# Fitting an antibody to a DinB-like protein

The starting design is an antibody Fv whose heavy chain lies across the helices of its target, a DinB-like domain-containing protein from Bacillaceae, while its light chain holds a neighbouring loop. Every structure and binding effect here is computed, not measured.

Target: MESIKQFIFARNAALGTLAKAPEGKWDEMPGSFSNNIRWNAGHIFVSAEGLLHMADSAYNMENSEWAVLFATGTRPSDWPGNVPSAEEITSALQEQMGRIERHFAAKLGDHAAQSIKIGPLEMTTVEAVLQFVTFHEGMHTGIINSLSKTV

Starting design: VH: EVQLVQSGAEVKKPGSSVKVSCKASGGTKIFSIDSWVRQAPGQGLEWMGGILTGYKVANYAQKFQGRVTITADESTSTAYMELSSLRSEDTAVYYCARFEPDIFGFAVEMKSWGQGTLVTVSS VL: NFMLTQPHSVSESPGKTVTISCTRSSGSLGNDDLYWYQQRPGSAPTTVIYRDDEKPSGVPDRFSGSIDSSSNSASLTISGLKTEDEADYYCQSRESRKLALVFGGGTKLTVL

Structure prediction before any mutation:
């Protein structure tokens, strides 16, 4: 269960980093950045949903409509006037942590329903996908921290 | 690099439908945006619609709303575009194009094009 | 909802430099938003510039892309023109929330 413990640690670090981010600064895009704190927070959520659904089709995605706002290849400059609030995103991240723990606790050794390939990395087990979700979240948490210190 | 291979040319009657496939080899099996673009003879490139493959969220150009359906099958790495109620002005080469994520998943890095599928609509 | 405007045609002699413009009608060009495609007669388009100024492997160094925020435009510059550069060139931007691609009308490059 070490992979789930590391995921929970990463999610709590992300939530803690978001909680320290300046309120009202979530949509600032300093310098040559093409995204902001809100995008990175939403991106952590939708990426975990999409990857884990690919790993196990029985894991149902929540808020899948958020993908057009936060998935890879989207950007804040294209957003409509109404986007999920900071509270909505952080609540979704908190709820997602619990869903992932409950759903995957006994499934880490399973073959992924679909093999997932990102460049040279091929992931064929549920655990490999969760490990990538954890790595990816850590990267975006670092970006959120950097944005917080720049805005 | 991803290689995109499309289904072969088709001749269709007005009022019928066509379904064009686009199979990817290499590249990412999730987190891609598959786009469909057509080119009528002597004309420029025209976007028809796209899909976020892993999320199965599709959107279409207003001109094609109600006539076009874009789907993806991640298990076979194949996207499909179906255009119904064909008219003679739908005669065009139909391309699929794929945006791949960068290795970190931050942004779309590169776009690959299929070879094109000629669809001829005539009586 | 915006348009991308390109000149209909440009021509230049081998060995010279040409610049093809692409101007957005409303709203600002975003960072990493602009793509350029080359299409030779009878062929599918191929990517020559992505994300404003980046090149896929295999694209010659004489191709370059740039953004000018003050004019809300992008440019494709081809130096040391060769006869094989004769093609149609399309710029493309996107409206990512709608998954929409917006193409310029295309520029026919003639190498005389």
């Amino acid at each position: 269960m070490e992979s789930i413990k590391q995921f929970i640690f990463a999610r709590n670090a992300a939530l803690g980093t978001l909680a320290k981010a300046p309120e009202g600064k979530w949509d600032e895009m300093p310098g040559s950045f093409s995204n902001n704190i809100r995008w990175n927070a939403g991106h952590i959520f939708v990426s975990a949903e999409g990857l884990l659904h690919m790993a196990d089709s029985a894991y149902n995605m929540e808020n899948s409509e958020w993908a057009v706002l936060f998935a890879t290849g989207t950007r804040p400059s294209d957003w409509p006037g109404n986007v999920p609030s900071a509270e909505e995103i952080t609540s979704a991240l908190q709820e997602q942590m619990g869903r992932i723990e409950r759903h995957f606790a006994a499934k880490l050794g399973d073959h992924a329903a679909q093999s997932i390939k990102i460049g040279p990395l091929e992931m064929t087990t549920v655990e490999a996908v969760l490990q990538f979700v954890t790595f990816h979240e850590g990267m975006h948490t670092g970006i959120i921290n950097s944005l917080s210190k720049t805005v | 690099e991803v290689q995109l291979v499309q289904s072969g040319a088709e001749v269709k009657k007005p009022g019928s439908s066509v379904k064009v496939s686009c199979k990817a080899s290499g590249g990412t099996k999730i987190f891609s945006i598959d786009s469909w673009v057509r080119q009528a003879p002597g004309q420029g490139l025209e976007w028809m619609g796209g899909i976020l493959t892993g999320y199965k969220v599709a959107n279409y150009a207003q001109k094609f709303q109600g006539r076009v359906t874009i789907t993806a099958d991640e298990s076979t790495s194949t996207a499909y575009m179906e255009l119904s109620s064909l008219r003679s002005e739908d005669t065009a080469v139909y391309y699929c194009a794929r945006f791949e994520p960068d290795i970190f998943g931050f942004a779309v890095e590169m776009k690959s094009w299929g070879q094109g599928t000629l669809v001829t609509v005539s009586s | 909802n915006f348009m991308l405007t390109q000149p209909h045609s440009v021509s230049e002699s081998p060995g010279k430099t040409v610049t093809i413009s692409c101007t957005r009608s409303s709203g600002s060009l975003g960072n990493d938003d602009l793509y350029w495609y080359q299409q030779r007669p009878g062929s599918a388009p191929t990517t020559v510039i992505y994300r404003d100024d980046e090149k896929p492997s295999g694209v010659p160094d004489r191709f370059s892309g740039s953004i000018d925020s003050s004019s809300n435009s992008a440019s494709l510059t081809i130096s040391g023109l060769k006869t094989e550069d004769e093609a149609d060139y399309y710029c493309q931007s996107r409206e990512s929330r709608k998954l929409a691609l917006v193409f310029g009308g295309g520029t026919k490059l003639t190498v005389l």

Antibody residues carry H: or L: for heavy or light chain, and residues without a prefix belong to the target. Numbering is sequential along each chain.

CDR-H1 and CDR-H2 put hydrophobic side chains against the helical stretch from Val46 to Met54, and CDR-H3 reaches Met139. The light chain forms hydrogen bonds and a salt bridge between Gly73 and Asp78. Each trial mutates the best design so far, the incumbent, which stays unless a variant beats it.

## CDR-H3 and the contacts around Arg75

Problem 1: H:Val108 rests on Gly73, and L:Arg94 hydrogen-bonds to Gly73 and Arg75. What does H:V108H + L:R94H do?

Solution: Predicted affinity falls. H:His108 meets Thr72 instead, and L:His94 keeps its backbone bond to Arg75 but loses the bond to Gly73. Histidine may lack arginine's reach, though either mutation could be responsible.

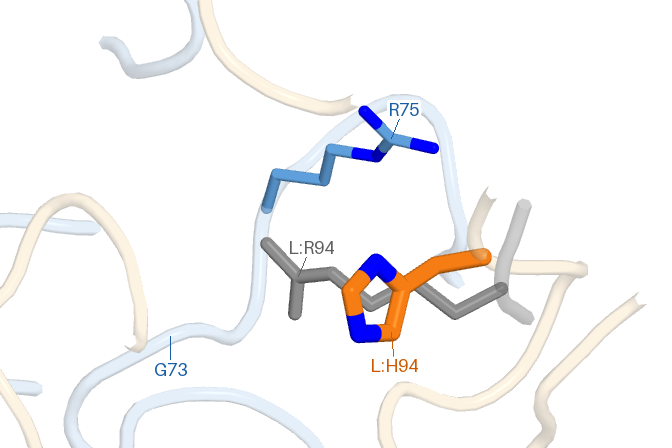
L:R94H beside Gly73 and Arg75, with the old side chain gray, the new one orange and target residues blue. The close-ups each come from a single predicted structure, whose polar contacts are dashed; the discussion ignores those that don't recur across predictions.

Problem 2: H:Phe104 touches Met139, and L:Asp33 forms a salt bridge with Arg75. How does H:F104M + L:D33N fare?

Solution: Predicted affinity is lower. H:Met104 still reaches Met139, but neutral L:Asn33 only grazes Arg75, and CDR-L3 loses its hydrogen bonds to that arginine. The salt bridge may help position the target loop.

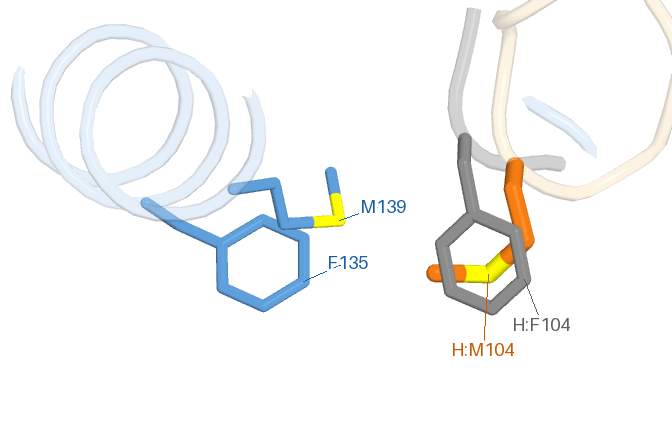
H:F104M with Phe135 and Met139.

Problem 3: H:Ile33 only brushes Thr72. What if it changes along with Arg75's salt-bridge partner, in H:I33V + L:D33N?

Solution: Predicted affinity falls sharply, and no reliable pose emerges. L:D33N kept a pose in the previous trial, so shortening H:Ile33 may add damage, perhaps by loosening CDR-H1.

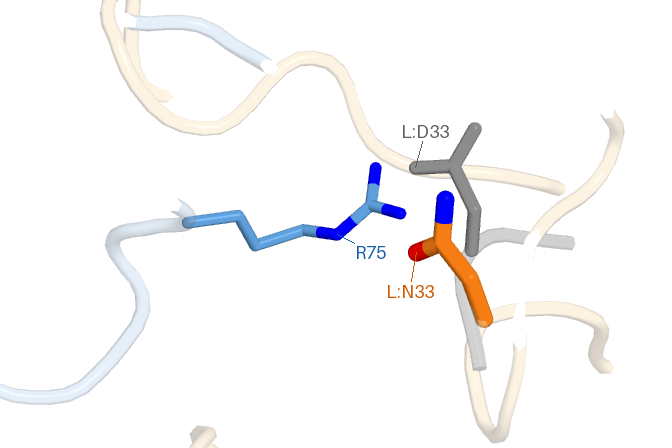
L:D33N beside Arg75.

Problem 4: H:Gly27 lies at the fringe near Lys117, while L:Asp33 pairs with Arg75. What comes of H:G27Y + L:D33H?

Solution: The variant is predicted to bind much more weakly, and its placement is uncertain. Histidine cannot supply aspartate's negative charge, and tyrosine may strain a turn suited to glycine.

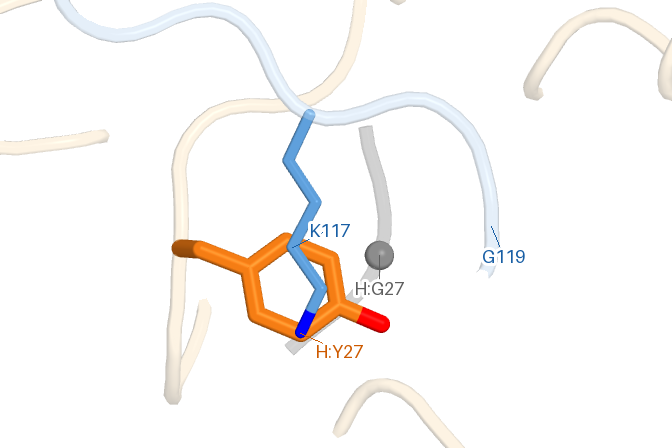
H:G27Y laid onto the incumbent's pose, near Lys117 and Gly119.

## The helical face and the light-chain loops

Problem 5: H:Tyr55 bonds to the Val46 backbone amid Gly50, Ala67 and Ala71, while L:Ser96 bonds to Arg75 and Asp78. What follows from H:Y55F + L:S96E?

Solution: Predicted affinity is far lower, with no trustworthy pose. Phenylalanine lacks the hydrogen-bonding hydroxyl, and glutamate brings negative charge toward Asp78. Either could explain the loss.

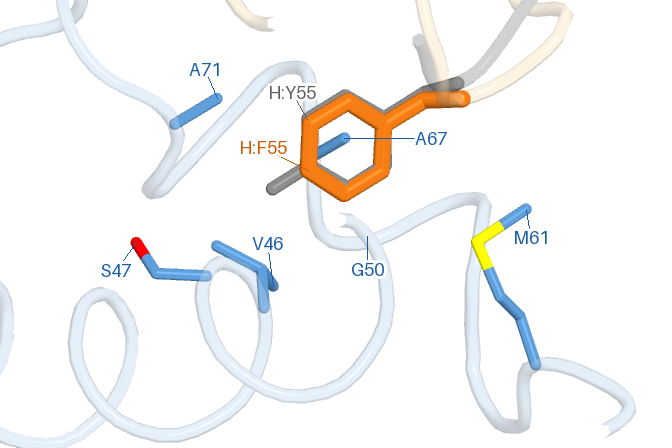
H:Y55F among Val46, Gly50, Ala67 and Ala71.

Problem 6: H:Ile30 leans on Leu51 and Met54, and H:Phe31 on Ser47 and Leu51. How does the helix receive H:I30Y + H:F31M?

Solution: The pair is expected to hurt. H:Tyr30 keeps its neighbours, adds Gly50 and bonds to the Leu51 backbone, but H:Met31 leaves the helix for Thr72. Losing the phenyl ring's fit may outweigh the new bond.

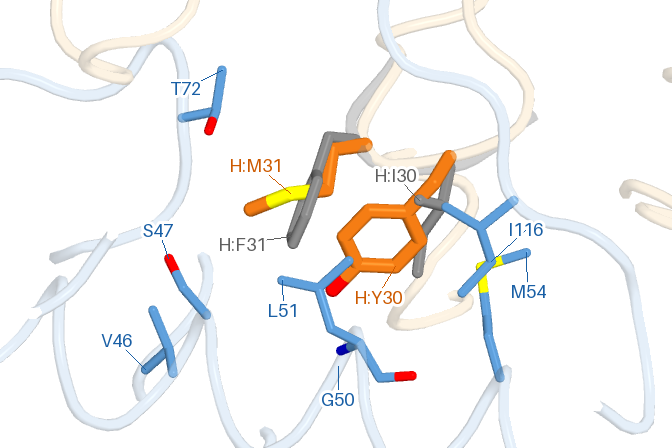
H:I30Y + H:F31M with Ser47, Leu51, Met54 and Thr72.

Problem 7: H:Tyr55 and L:Ser96 hydrogen-bond to Val46 and Asp78 respectively. What about H:Y55T + L:S96D?

Solution: Predicted affinity falls steeply, leaving the pose unresolved. Threonine has a hydroxyl but probably cannot span tyrosine's distance, and aspartate may repel Asp78.

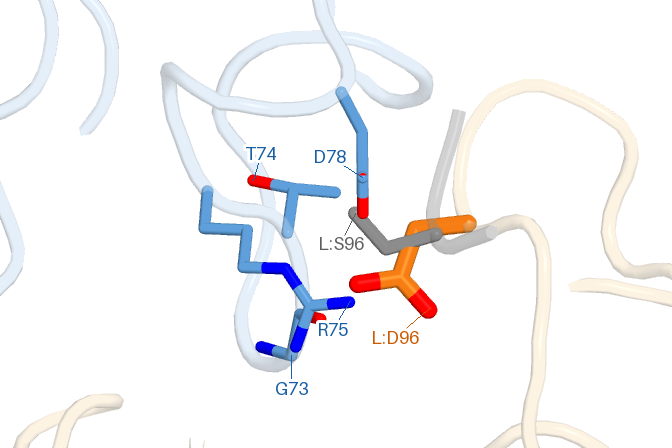
L:S96D with Thr74, Arg75 and Asp78.

Problem 8: L:Asn31 skims the target's Phe33 and Arg75. Does L:N31S matter?

Solution: Predicted affinity is about the same, so the incumbent stays. Serine makes no lasting target contact, and asparagine apparently had little to lose.

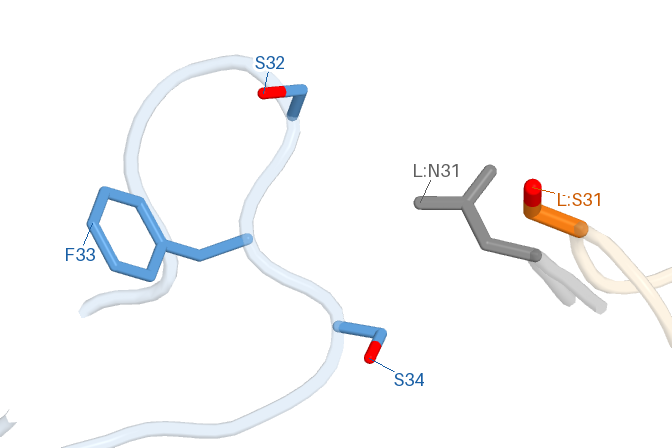
L:N31S near the target's Ser32, Phe33 and Ser34.

Problem 9: H:Ile30 and H:Phe31 together cover Ser47, Leu51 and Met54. What happens with H:I30S + H:F31V?

Solution: This design is predicted to bind far more weakly and cannot be placed with confidence. Both side chains shrink and one turns polar, which probably uncovers the hydrophobic patch around Leu51.

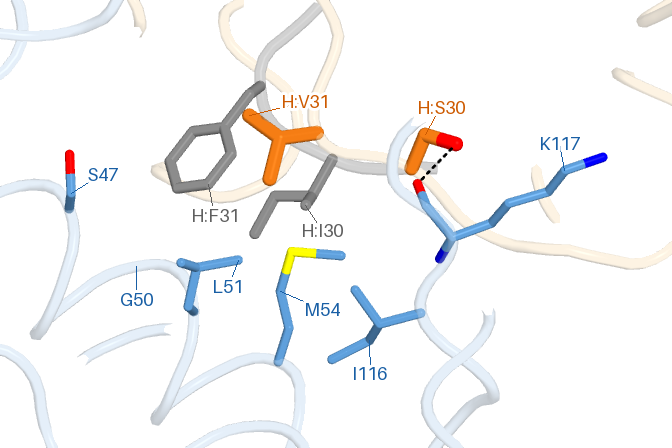
H:I30S + H:F31V with Ser47, Leu51 and Met54.

Problem 10: L:Glu95 makes only glancing contact with Asp78. What is the effect of L:E95V?

Solution: Predicted affinity rises, and this variant becomes the incumbent. Valine hardly touches Asp78 either, so relief of charge repulsion is a likelier cause than packing. Across the interface, H:Phe31 shifts from Ser47 toward Gly50, while H:Ile30 and H:Glu74 let go of Met54.

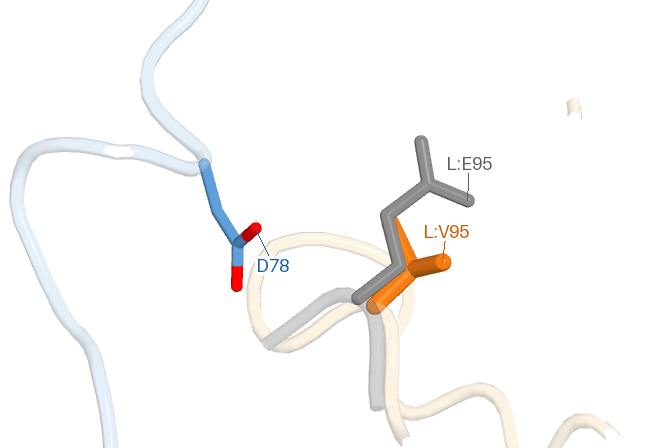
L:E95V beside Asp78.

## The CDR3 loops

Problem 11: H:Ile103 sits just within reach of His136 and Met139. Where does H:I103V lead?

Solution: Predicted affinity is essentially unchanged, and the mutation is not kept. Valine brushes Ile118 and Phe132 instead, apparently trading one marginal fit for another.

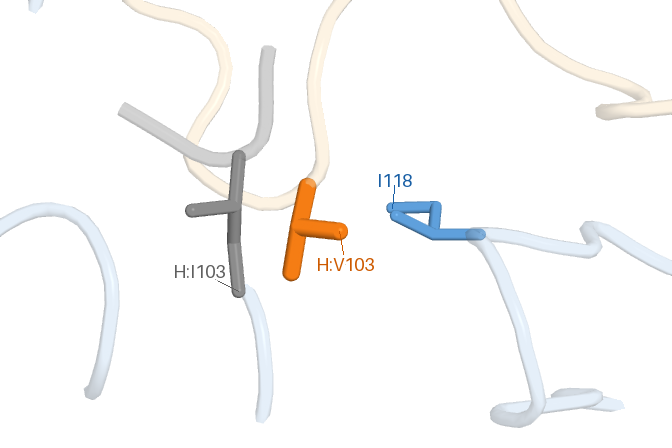
H:I103V beside Ile118.

Problem 12: L:Val95 grazes Asp78, while L:Ser96 bonds to it and rests on Thr74. How does L:V95K + L:S96D compare?

Solution: It is expected to hurt badly, and the complex has no dependable pose. Lysine might attract Asp78, but any such benefit seems overwhelmed by replacing a hydrogen-bond donor with an acid. The pairing leaves lysine's own effect unknown.

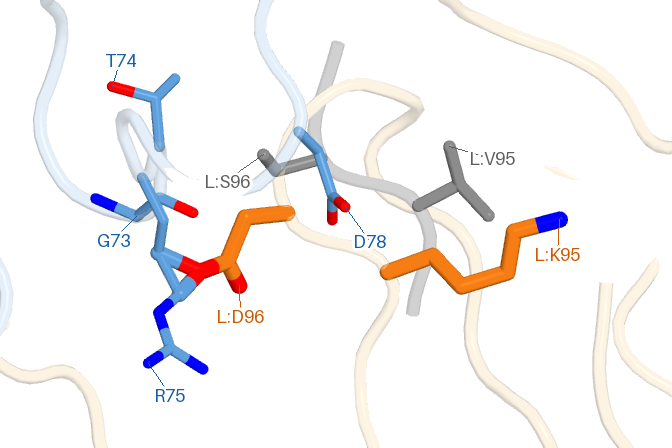
L:V95K + L:S96D with Thr74, Arg75 and Asp78.

## Around Gly50 and Asp78

Problem 13: H:Phe31 now lies against Gly50, Leu51 and Met54. What does H:F31D do on its own?

Solution: Predicted affinity is much lower, and no convincing pose remains. Aspartate removes the ring and puts a charge against a nonpolar surface, where shedding its water would probably be costly.

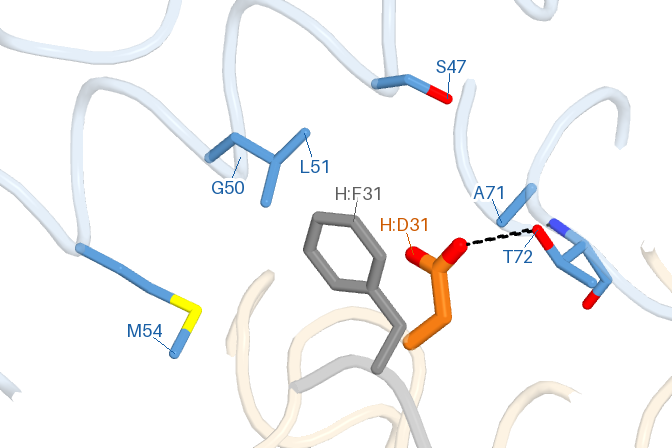
H:F31D with Gly50, Leu51 and Met54.

Problem 14: H:Gly54 lightly touches His53 and Met61, and H:Tyr55 nestles among Val46, Gly50, Met61, Ala67 and Ala71. What results from H:G54R + H:Y55R?

Solution: Predicted affinity falls a long way, with the binding geometry left uncertain. Adjacent long, positive side chains are probably a poor match for this largely hydrophobic groove.

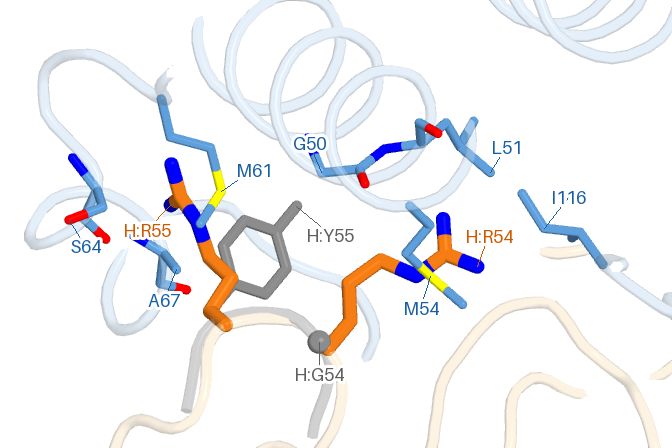
H:G54R + H:Y55R laid onto the incumbent's pose, near Gly50, Met54, Met61 and Ala67.

Problem 15: H:Ala107 skirts Thr72 and Gly73, while L:Arg97 contacts Trp79 and Asp78 and bonds to the latter's backbone. How does H:A107T + L:R97S turn out?

Solution: The variant is predicted to bind more tightly, and both mutations carry forward. H:Thr107 remains peripheral, and L:Ser97 keeps its hold on Asp78 while releasing Trp79. These contacts do not explain the gain or show which mutation supplies it.

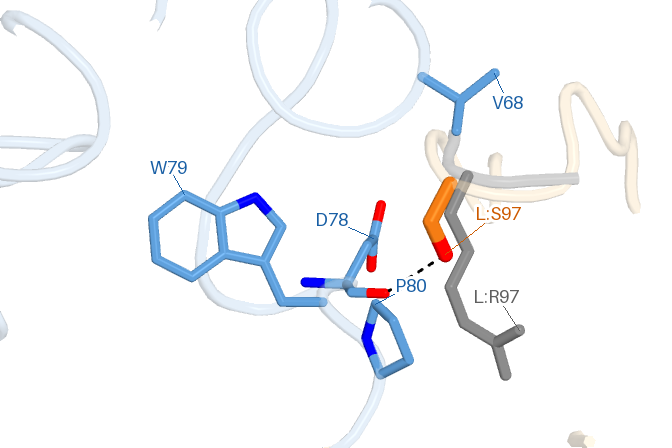
L:R97S with Asp78, Trp79 and Pro80.

Problem 16: H:Phe31 covers Gly50, Leu51 and Met54, and H:Tyr55 still bonds to Val46. What does H:F31W + H:Y55A bring?

Solution: Predicted affinity is far lower. H:Trp31 settles on Ser47 and Leu51, but H:Ala55 loses the Val46 bond and scarcely reaches Met61, Ser64 and Ala67. Emptying the tyrosine's groove is a likely cause, though tryptophan may contribute.

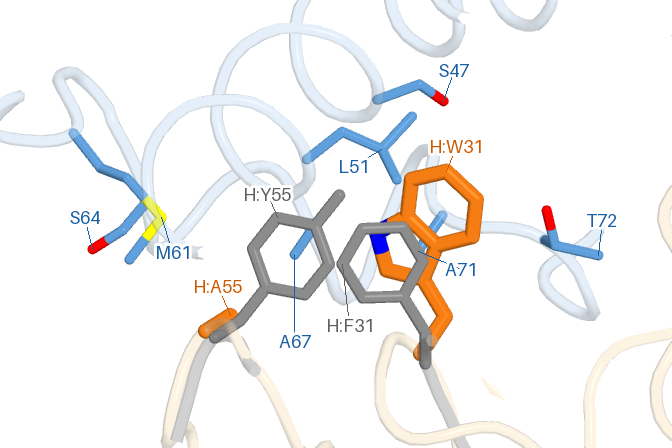
H:F31W + H:Y55A with Ser47, Leu51, Met61 and Ala67.

Problem 17: H:Lys29 shares a backbone hydrogen bond with Lys117, and H:Gly54 has only faint contact with His53 and Met61. What happens with H:K29S + H:G54V?

Solution: Predicted affinity rises sharply, giving a new incumbent. H:Val54 presses against the target's Met54, which H:Ser29 just brushes, having given up the Lys117 bond. H:Ile30 gains Ser47 and Gly50, and H:Phe31 moves toward His43. Added hydrophobic contact and a reseated CDR-H1 could both contribute, but neither mutation is tested alone.

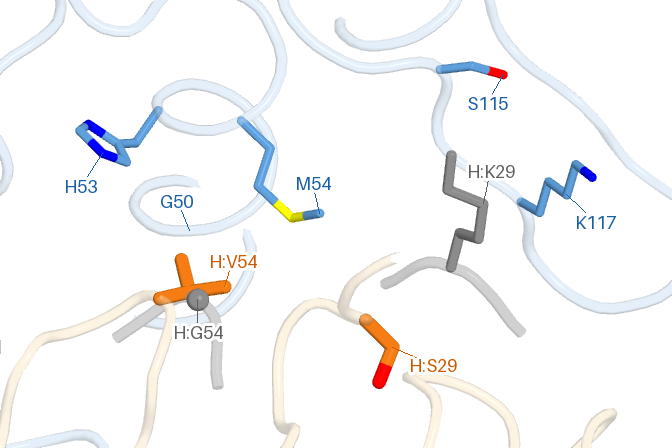
H:K29S + H:G54V with His53, Met54 and Lys117.

## What the target asks of a binder

The best design overall carries H:K29S + H:G54V + H:A107T + L:E95V + L:R97S. Its modelled interface is confident, and its predicted affinity is far higher than the starting design's.

Final design: VH: EVQLVQSGAEVKKPGSSVKVSCKASGGTSIFSIDSWVRQAPGQGLEWMGGILTVYKVANYAQKFQGRVTITADESTSTAYMELSSLRSEDTAVYYCARFEPDIFGFTVEMKSWGQGTLVTVSS VL: NFMLTQPHSVSESPGKTVTISCTRSSGSLGNDDLYWYQQRPGSAPTTVIYRDDEKPSGVPDRFSGSIDSSSNSASLTISGLKTEDEADYYCQSRVSSKLALVFGGGTKLTVL

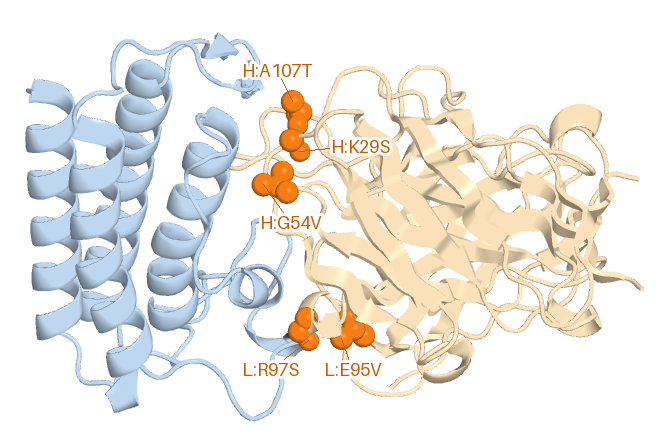
The final complex, with the target pale blue, the binder pale orange and side chains that differ from the start as orange spheres.

On the helices, the predictions favor substantial hydrophobic side chains: isoleucine at H:30, phenylalanine at H:31, and tyrosine at H:55, whose ring fills a groove while its hydroxyl reaches the Val46 backbone. They also favor valine at H:54 together with serine at H:29. H:Phe104 ends up among Phe132, Phe135, His136 and Met139, a natural setting for an aromatic ring.

From Gly73 to Asp78, they favor matched polar groups: aspartate at L:33 opposite Arg75, arginine at L:94 for the Gly73 backbone, and serine at L:96 for Asp78. Beside these, uncharged valine suits L:95, and serine suits L:97 when paired with threonine at H:107.

The predictions argue against acids near Asp78, removal of the Arg75 salt bridge, and small or charged replacements for H:Phe31 and H:Tyr55. Single mutations support this advice at H:31 and L:95, while the rest leans on paired changes. Conservative swaps at L:31 and H:103 are expected to make little difference.